Shaping a nanobody against a GntR family regulator

Target sequence: MEFKDNIPIYLQIEDLIRNNIVNNEYHLGDKIPSVRELSLELSVNINTVQKAISNLVDDGIVITKRGQGNFVTEDVSVIDKLRDDQIHEIVEEMYYALSALNLDNDQIISKVKTYIEKKGELKNGKRNRNKGFIIQ

Starting nanobody sequence: EVQLVESGGGLVQAGGSLRLSCAASGFTVGYRRMYWYRQAPGKEREWVAAISRSGTTNYADSVKGRFTISRDNSKNTVYLQMNSLKPEDTAVYYCNVSRNEFLGPGEDYWGQGTQVTVSS

A model of the two together, with the target as the first chain:
Amino acid sequence: MEFKDNIPIYLQIEDLIRNNIVNNEYHLGDKIPSVRELSLELSVNINTVQKAISNLVDDGIVITKRGQGNFVTEDVSVIDKLRDDQIHEIVEEMYYALSALNLDNDQIISKVKTYIEKKGELKNGKRNRNKGFIIQ
Amino acid sequence: EVQLVESGGGLVQAGGSLRLSCAASGFTVGYRRMYWYRQAPGKEREWVAAISRSGTTNYADSVKGRFTISRDNSKNTVYLQMNSLKPEDTAVYYCNVSRNEFLGPGEDYWGQGTQVTVSS
């Protein structure tokens, strides 16, 4: 893995772990690799990894079980918020990008709906127009 | 499009204070990790502070205890309160937000910067 210059490595490790939770590489209650394992995998000083883990514990995203290691929280609401924040960012960026092409809200909804219907048709191995999808 | 516009820089005596502002458009600051960086003449740009989506703040050791990052979601603005300023704080200060990694690779978004000059 490559770290960006000018950003503290421990913040990037925190984001890596959050993203692995959001993308389902780690699930609720899963054991996270140990501080030593992460240090070796990422080629990062153990103290830097420990700082990242400690910050995630303080945020309630990671739970330390004494003698067993570090685990993703079992609190569904914490994980849902992480995912919802990412979804918001993605939808927001899409919204402003499409608005910059002079689409109004109804046009944006229409373009997204059409794209999703087309993906559904390709997924089913057919290209046809069915009754409209329910989107959102 | 994403835009970041810094303001509030200026000339201040050592020991003084300044508050920098970063007005954002094209995204909501409350849903992003936001950063302040600075670049002194002849030096590489260095990280100063970060505020997370949840509001957790982090600081470079050189500014810890003197600088405070904050945000006002109603104004879509991030601030850097700089107290007890020293001549070595003289730099151009930049606001930054990272591109969401689930949208694929891309460059971060940067402001144009605001000059801070601390006289002895």

The target is a GntR family transcriptional regulator from Lactobacillaceae. Its mostly helical site includes a loop at N6, I7 and P8, a stretch from Y10 to N23, a patch around N55, and an acid-rich stretch from D85 to Y96. Numbering is sequential along each chain, not an antibody scheme. Below, residues belong to the binder unless marked as the target's.

All structures and outcomes here are computed predictions, and real binding may differ. Each design is made from, and compared with, the best so far, called the parent.

Problem 1. N58 in CDR2 grazes target Y10, L11 and N55. Is the N58->D variant predicted to bind more strongly?

Solution. Yes, it is predicted to bind more strongly and becomes the parent. D58 packs against target Y10 and hydrogen-bonds to it, which may outweigh the loss of R32's salt bridge to target E93.

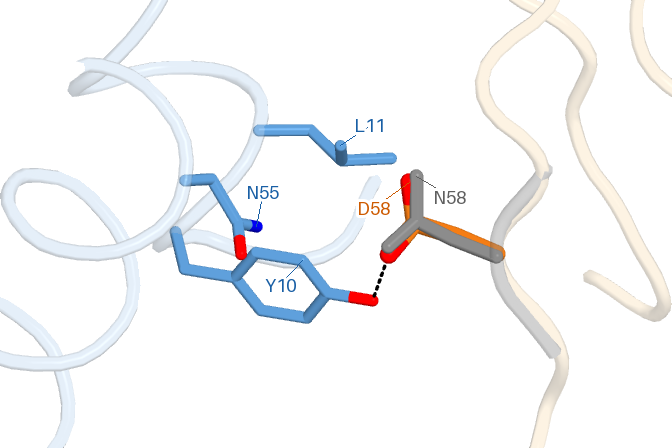
N58->D beside target Y10, L11 and N55, with the old side chain gray, the new one orange and target residues blue. In every panel, a dashed line is a polar contact in that particular model; the description keeps to bonds found in a majority of the models.

Problem 2. Y35 in CDR1 rests on target I7, and R99 in CDR3 brushes target E93. Would Y35->A + R99->I mature affinity?

Solution. No, predicted affinity erodes sharply, and the parent stays. No reliable binding pose emerges. Alanine may leave a hollow beside target I7, though either substitution could be responsible.

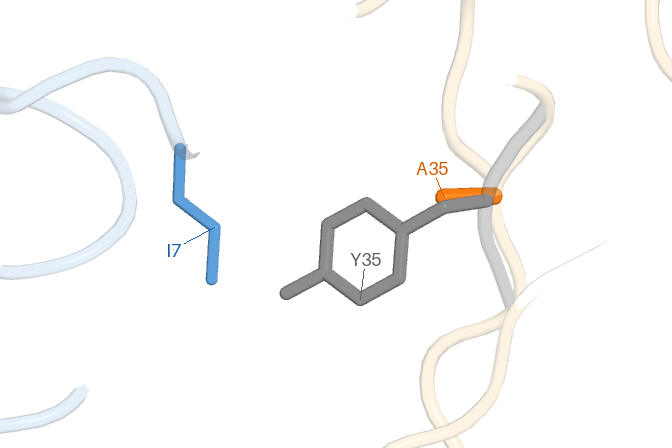
Y35->A near target I7, with the variant laid onto the parent's pose.

Problem 3. In CDR1, F27 packs against target E92, and T28 hydrogen-bonds to it. L103 in CDR3 lies against target I90 and E93. Is F27->M + T28->I + L103->F worth synthesizing for tighter binding?

Solution. No, it is expected to bind worse and is dropped. F103 adds contact with target M94, but M27 only skims the surface, I28 keeps just the backbone bond to target E92, and F102 leaves target N19. Losing threonine's hydroxyl or crowding CDR3 could explain the decline.

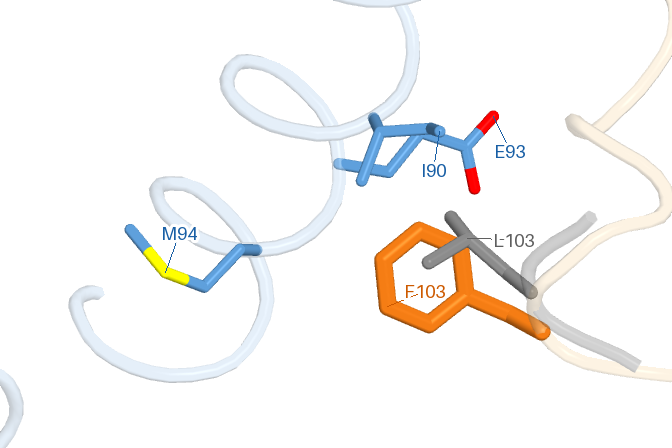
L103->F with target I90, E93 and M94.

Problem 4. F102 in CDR3 sits against target N19, V22 and Q86. Could you say whether F102->I is favourable for binding?

Solution. It is predicted to be unfavourable, so F102 stays. Isoleucine contacts target I90 instead, and E101 loses its hydrogen bond to target N19. The broad aromatic ring probably spans this patch better than a smaller, branched side chain.

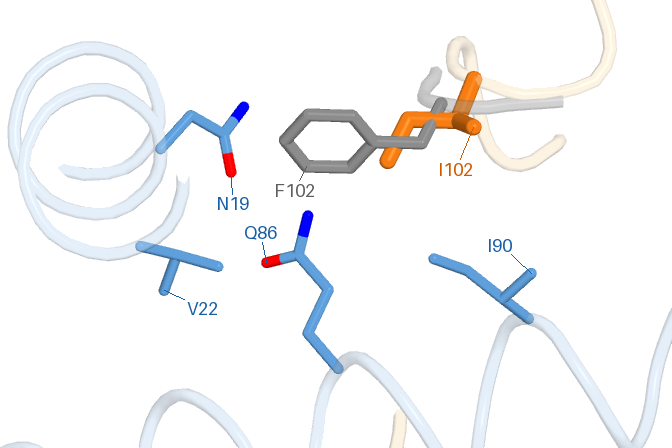
F102->I with target N19, V22, Q86 and I90.

Problem 5. F27 leans on target E92, and Y109 in CDR3 hydrogen-bonds to target E93. Is F27->L + Y109->K predicted to bind more strongly?

Solution. No, predicted binding is comparable, and the parent stays. L27 makes only glancing contact and K109 nothing lasting. New hydrogen bonds, from S54 to target D59 and from D58 to target N55, may compensate.

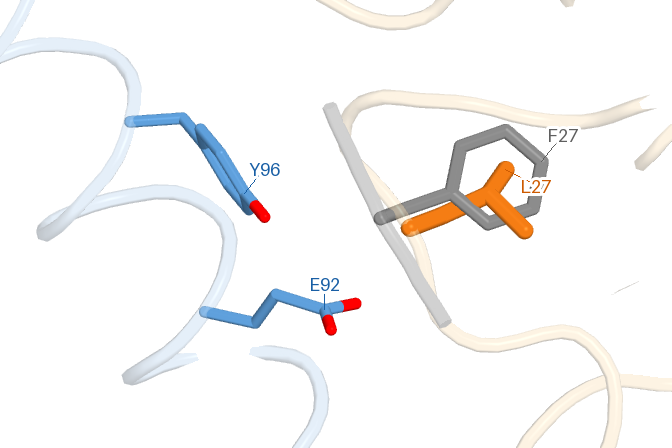
F27->L with target E92 and Y96.

Problem 6. Y35 covers target I7, and N100 in CDR3 hydrogen-bonds to target Q86 and E89. Would Y35->V + N100->Q count as affinity-maturing?

Solution. No, computed affinity falls steeply, and the design is dropped. It has no dependable pose. Both designs that shrink Y35 fare badly, suggesting that the ring matters, but the longer glutamine might also fit poorly.

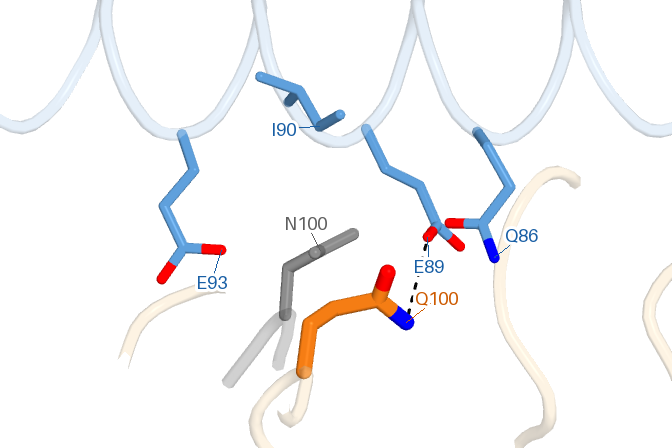
N100->Q with target Q86, E89, I90 and E93.

Problem 7. G26 in CDR1 just reaches target E92 and Y96. R53 in CDR2 packs against target D85 and forms a salt bridge with target E89. Is G26->M + R53->S worth making for tighter binding?

Solution. Yes, predicted binding improves, and this becomes the parent. M26 packs against target Y96, S53 only brushes target D85, S54 gains a hydrogen bond to target D59, and F27 leaves target E92. Methionine suits an aromatic face and may repay the lost salt bridge, though neither substitution is tested alone.

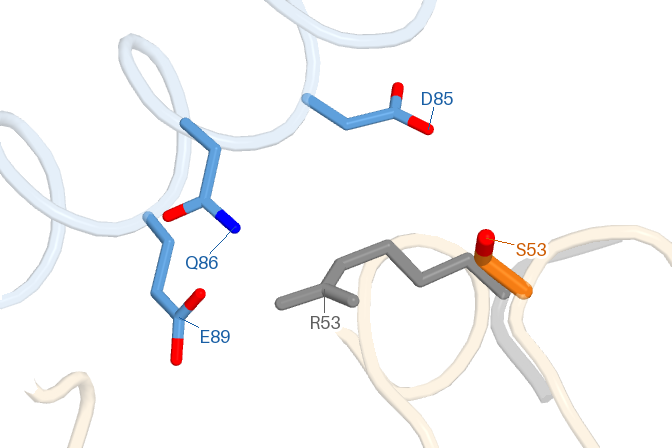
R53->S with target D85, Q86 and E89.

Problem 8. R32 in CDR1 forms a salt bridge with target E89, S98 in CDR3 grazes target I7, and N100 bonds to target Q86 and E89. Is R32->P + S98->L + N100->R a favourable change?

Solution. No, it is predicted to be strongly unfavourable and is discarded. Without a trustworthy pose, the cause is uncertain. Proline removes a positive charge and may distort CDR1, while the two larger side chains may not fit.

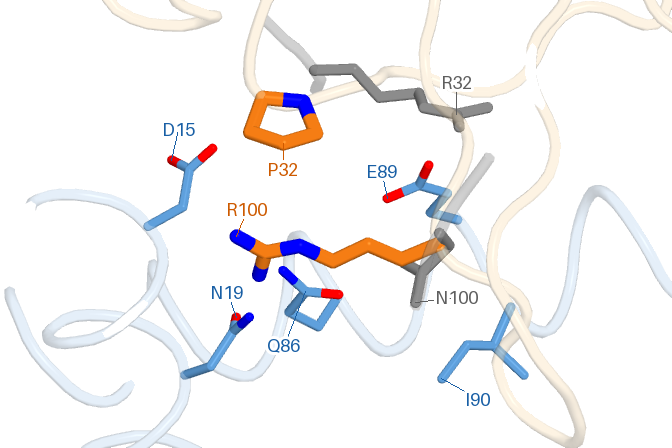
N100->R and R32->P laid onto the parent's pose, with target D15, N19, Q86, E89 and I90.

Problem 9. M26 rests on target Y96, D58 contacts target Y10 and L11, and N100 bonds to target Q86 and E89. Is M26->G + D58->N + N100->G predicted to bind more strongly?

Solution. No, modelled binding is far weaker, and the parent stays. G26 scarcely reaches target Y96, and N58 bonds to target N55 instead of Y10. G100 makes a backbone bond to target E93, while F102 shifts from target N19 and V22 to I90. Undoing two earlier substitutions while loosening CDR3 plausibly compounds the damage.

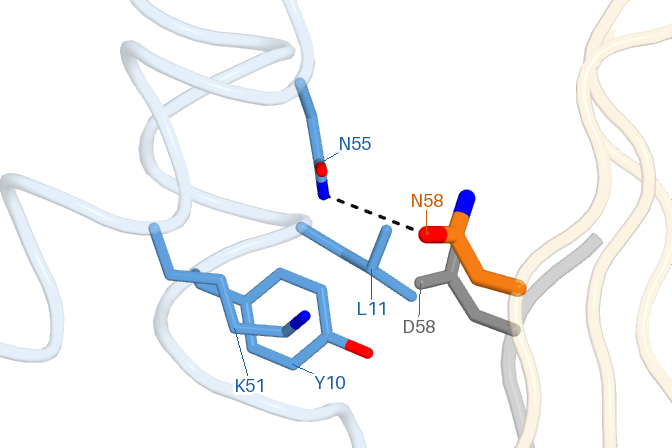
D58->N with target Y10, L11, K51 and N55.

Problem 10. E107 in CDR3 has no persistent target contact. Would E107->Y mature affinity?

Solution. No, predicted affinity stays flat, and the parent is kept. Tyrosine finds no partner either, which probably explains the result, although E101 loses its bond to target N19 and L103 its packing against target E93.

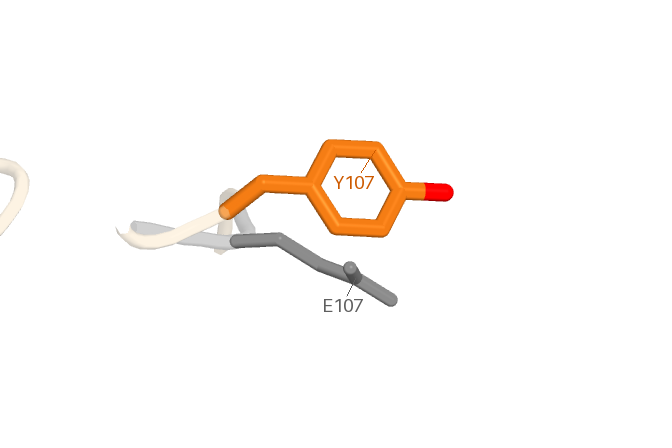
E107->Y, with no target residue close enough to draw.

Problem 11. S54 in CDR2 hydrogen-bonds to target D59, and Y109 to target E93. D58 bonds to target Y10 but lies near the like charge of target E14. Is S54->G + D58->H + Y109->N worth synthesizing?

Solution. Yes, it is expected to bind more tightly and becomes the parent. H58 packs against target Y10 and L11 without that repulsion, while G54 and N109 make no stable contact. S53 gains a hydrogen bond to target D85, N100 trades its bond to target Q86 for a backbone bond to target E89, and L103 also meets that glutamate. The benefit may therefore be indirect.

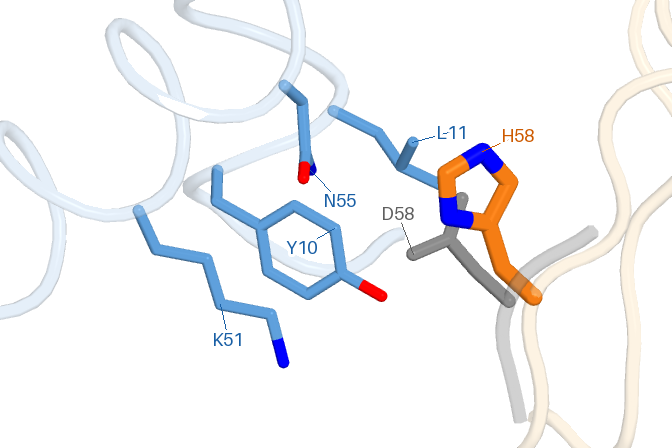
D58->H with target Y10, L11, K51 and N55.

Problem 12. In this parent, E107 still lacks a steady partner. Could you say whether E107->Y is favourable here?

Solution. It is predicted to be neutral and is not kept. Y107 now hydrogen-bonds to target E93, but S53 loses its bond to target D85 and F102 its packing against target Q86, perhaps cancelling the gain.

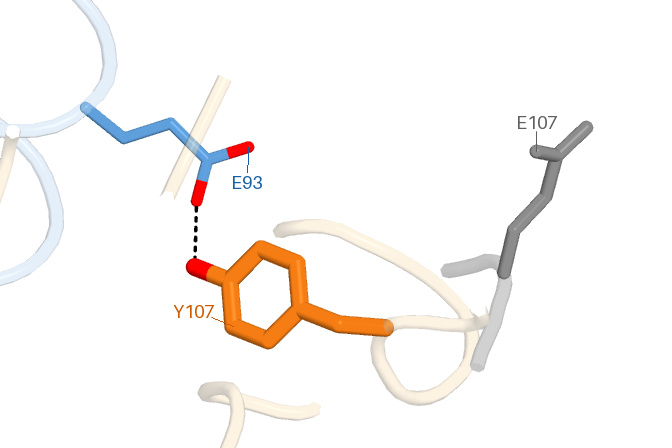
E107->Y with target E93.

Problem 13. H58 lies against target Y10 and L11. Is H58->D predicted to bind more strongly?

Solution. No, computed binding is comparable, so H58 stays. Aspartate keeps the packing and adds hydrogen bonds to target Y10 and N55 and a salt bridge to target K51. Repulsion from target E14 and the cost of shedding water may offset these. Histidine alone thus seems unlikely to explain the gain in design 11.

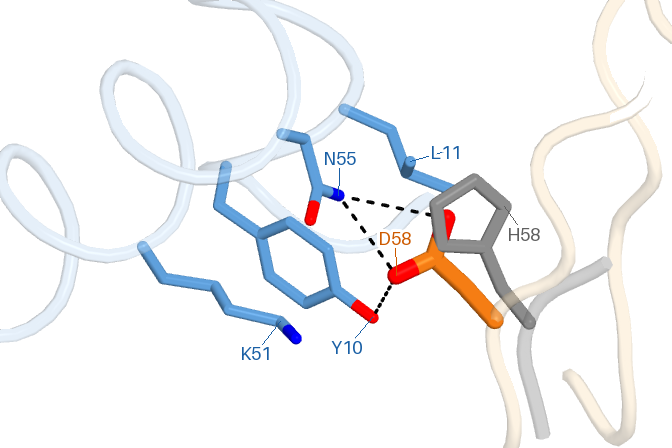
H58->D with target Y10, L11, K51 and N55.

Problem 14. N100 contacts target E89, F102 rests on target N23 and Q86, and L103 on target E89, I90 and E93. Would N100->A + F102->T + L103->M mature affinity?

Solution. No, predicted affinity erodes, and the parent stays. A100 preserves the contacts with target E89, but T102 only grazes target N19, M103 has no lasting contact, and E101 lets go of target N19. Lost packing along CDR3 is the likely cause.

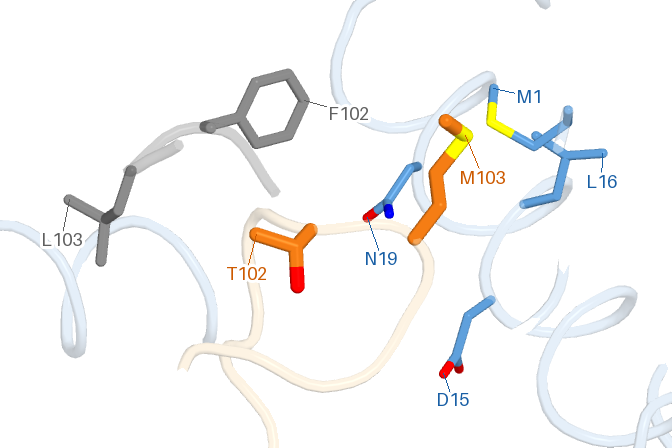
F102->T and L103->M with target M1, D15, L16 and N19, the parent laid onto the new pose.

Problem 15. G54 and E107 have no stable partners, while H58 packs against target Y10 and L11. Is G54->S + H58->D + E107->Y worth making for tighter binding?

Solution. Probably not, as predicted binding looks unchanged. D58 bonds to target Y10 and N55, and Y107 to target E93, while F102 leaves target Q86. This design holds level while retaining only N109 of the substitutions in design 11, which points to Y109->N as the source of that gain. Direct contacts do not explain why.

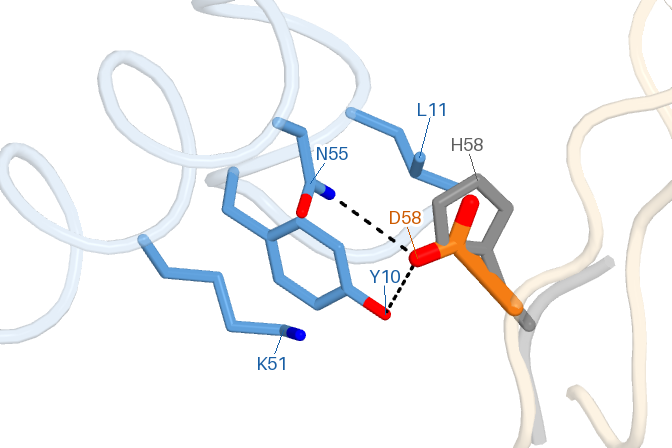
H58->D, in the triple variant, with target Y10, L11, K51 and N55.

The best overall is design 11, predicted to bind far better than the start. It carries G26->M + R53->S + S54->G + N58->H + Y109->N.

Final sequence: EVQLVESGGGLVQAGGSLRLSCAASMFTVGYRRMYWYRQAPGKEREWVAAISSGGTTHYADSVKGRFTISRDNSKNTVYLQMNSLKPEDTAVYYCNVSRNEFLGPGEDNWGQGTQVTVSS

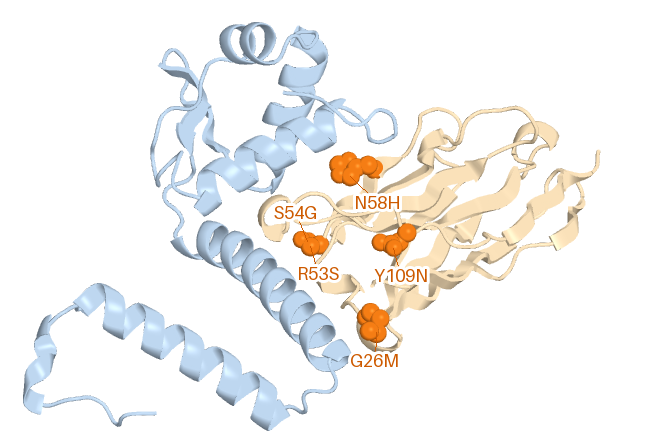
The final complex, with the target pale blue, the binder pale orange and side chains that differ from the start as orange spheres.

The predictions favour a binder that meets the target's acidic helix with hydrogen bonds and selected positive charges: T28 at target E92, R32 and N100 at target E89, and R99 at target E93. Elsewhere, R33 pairs with target D15, and aromatic Y35, Y37 and W47 cover the target's N6 to P8 loop.

They also favour bulky nonpolar packing, most clearly from F102 and probably from L103 and M26. Histidine and aspartate serve about equally at position 58 against target Y10, asparagine appears useful at 109, and tyrosine at 107 adds nothing. They argue against shrinking F102 and, on the evidence of combined substitutions only, against shrinking Y35 or replacing N100.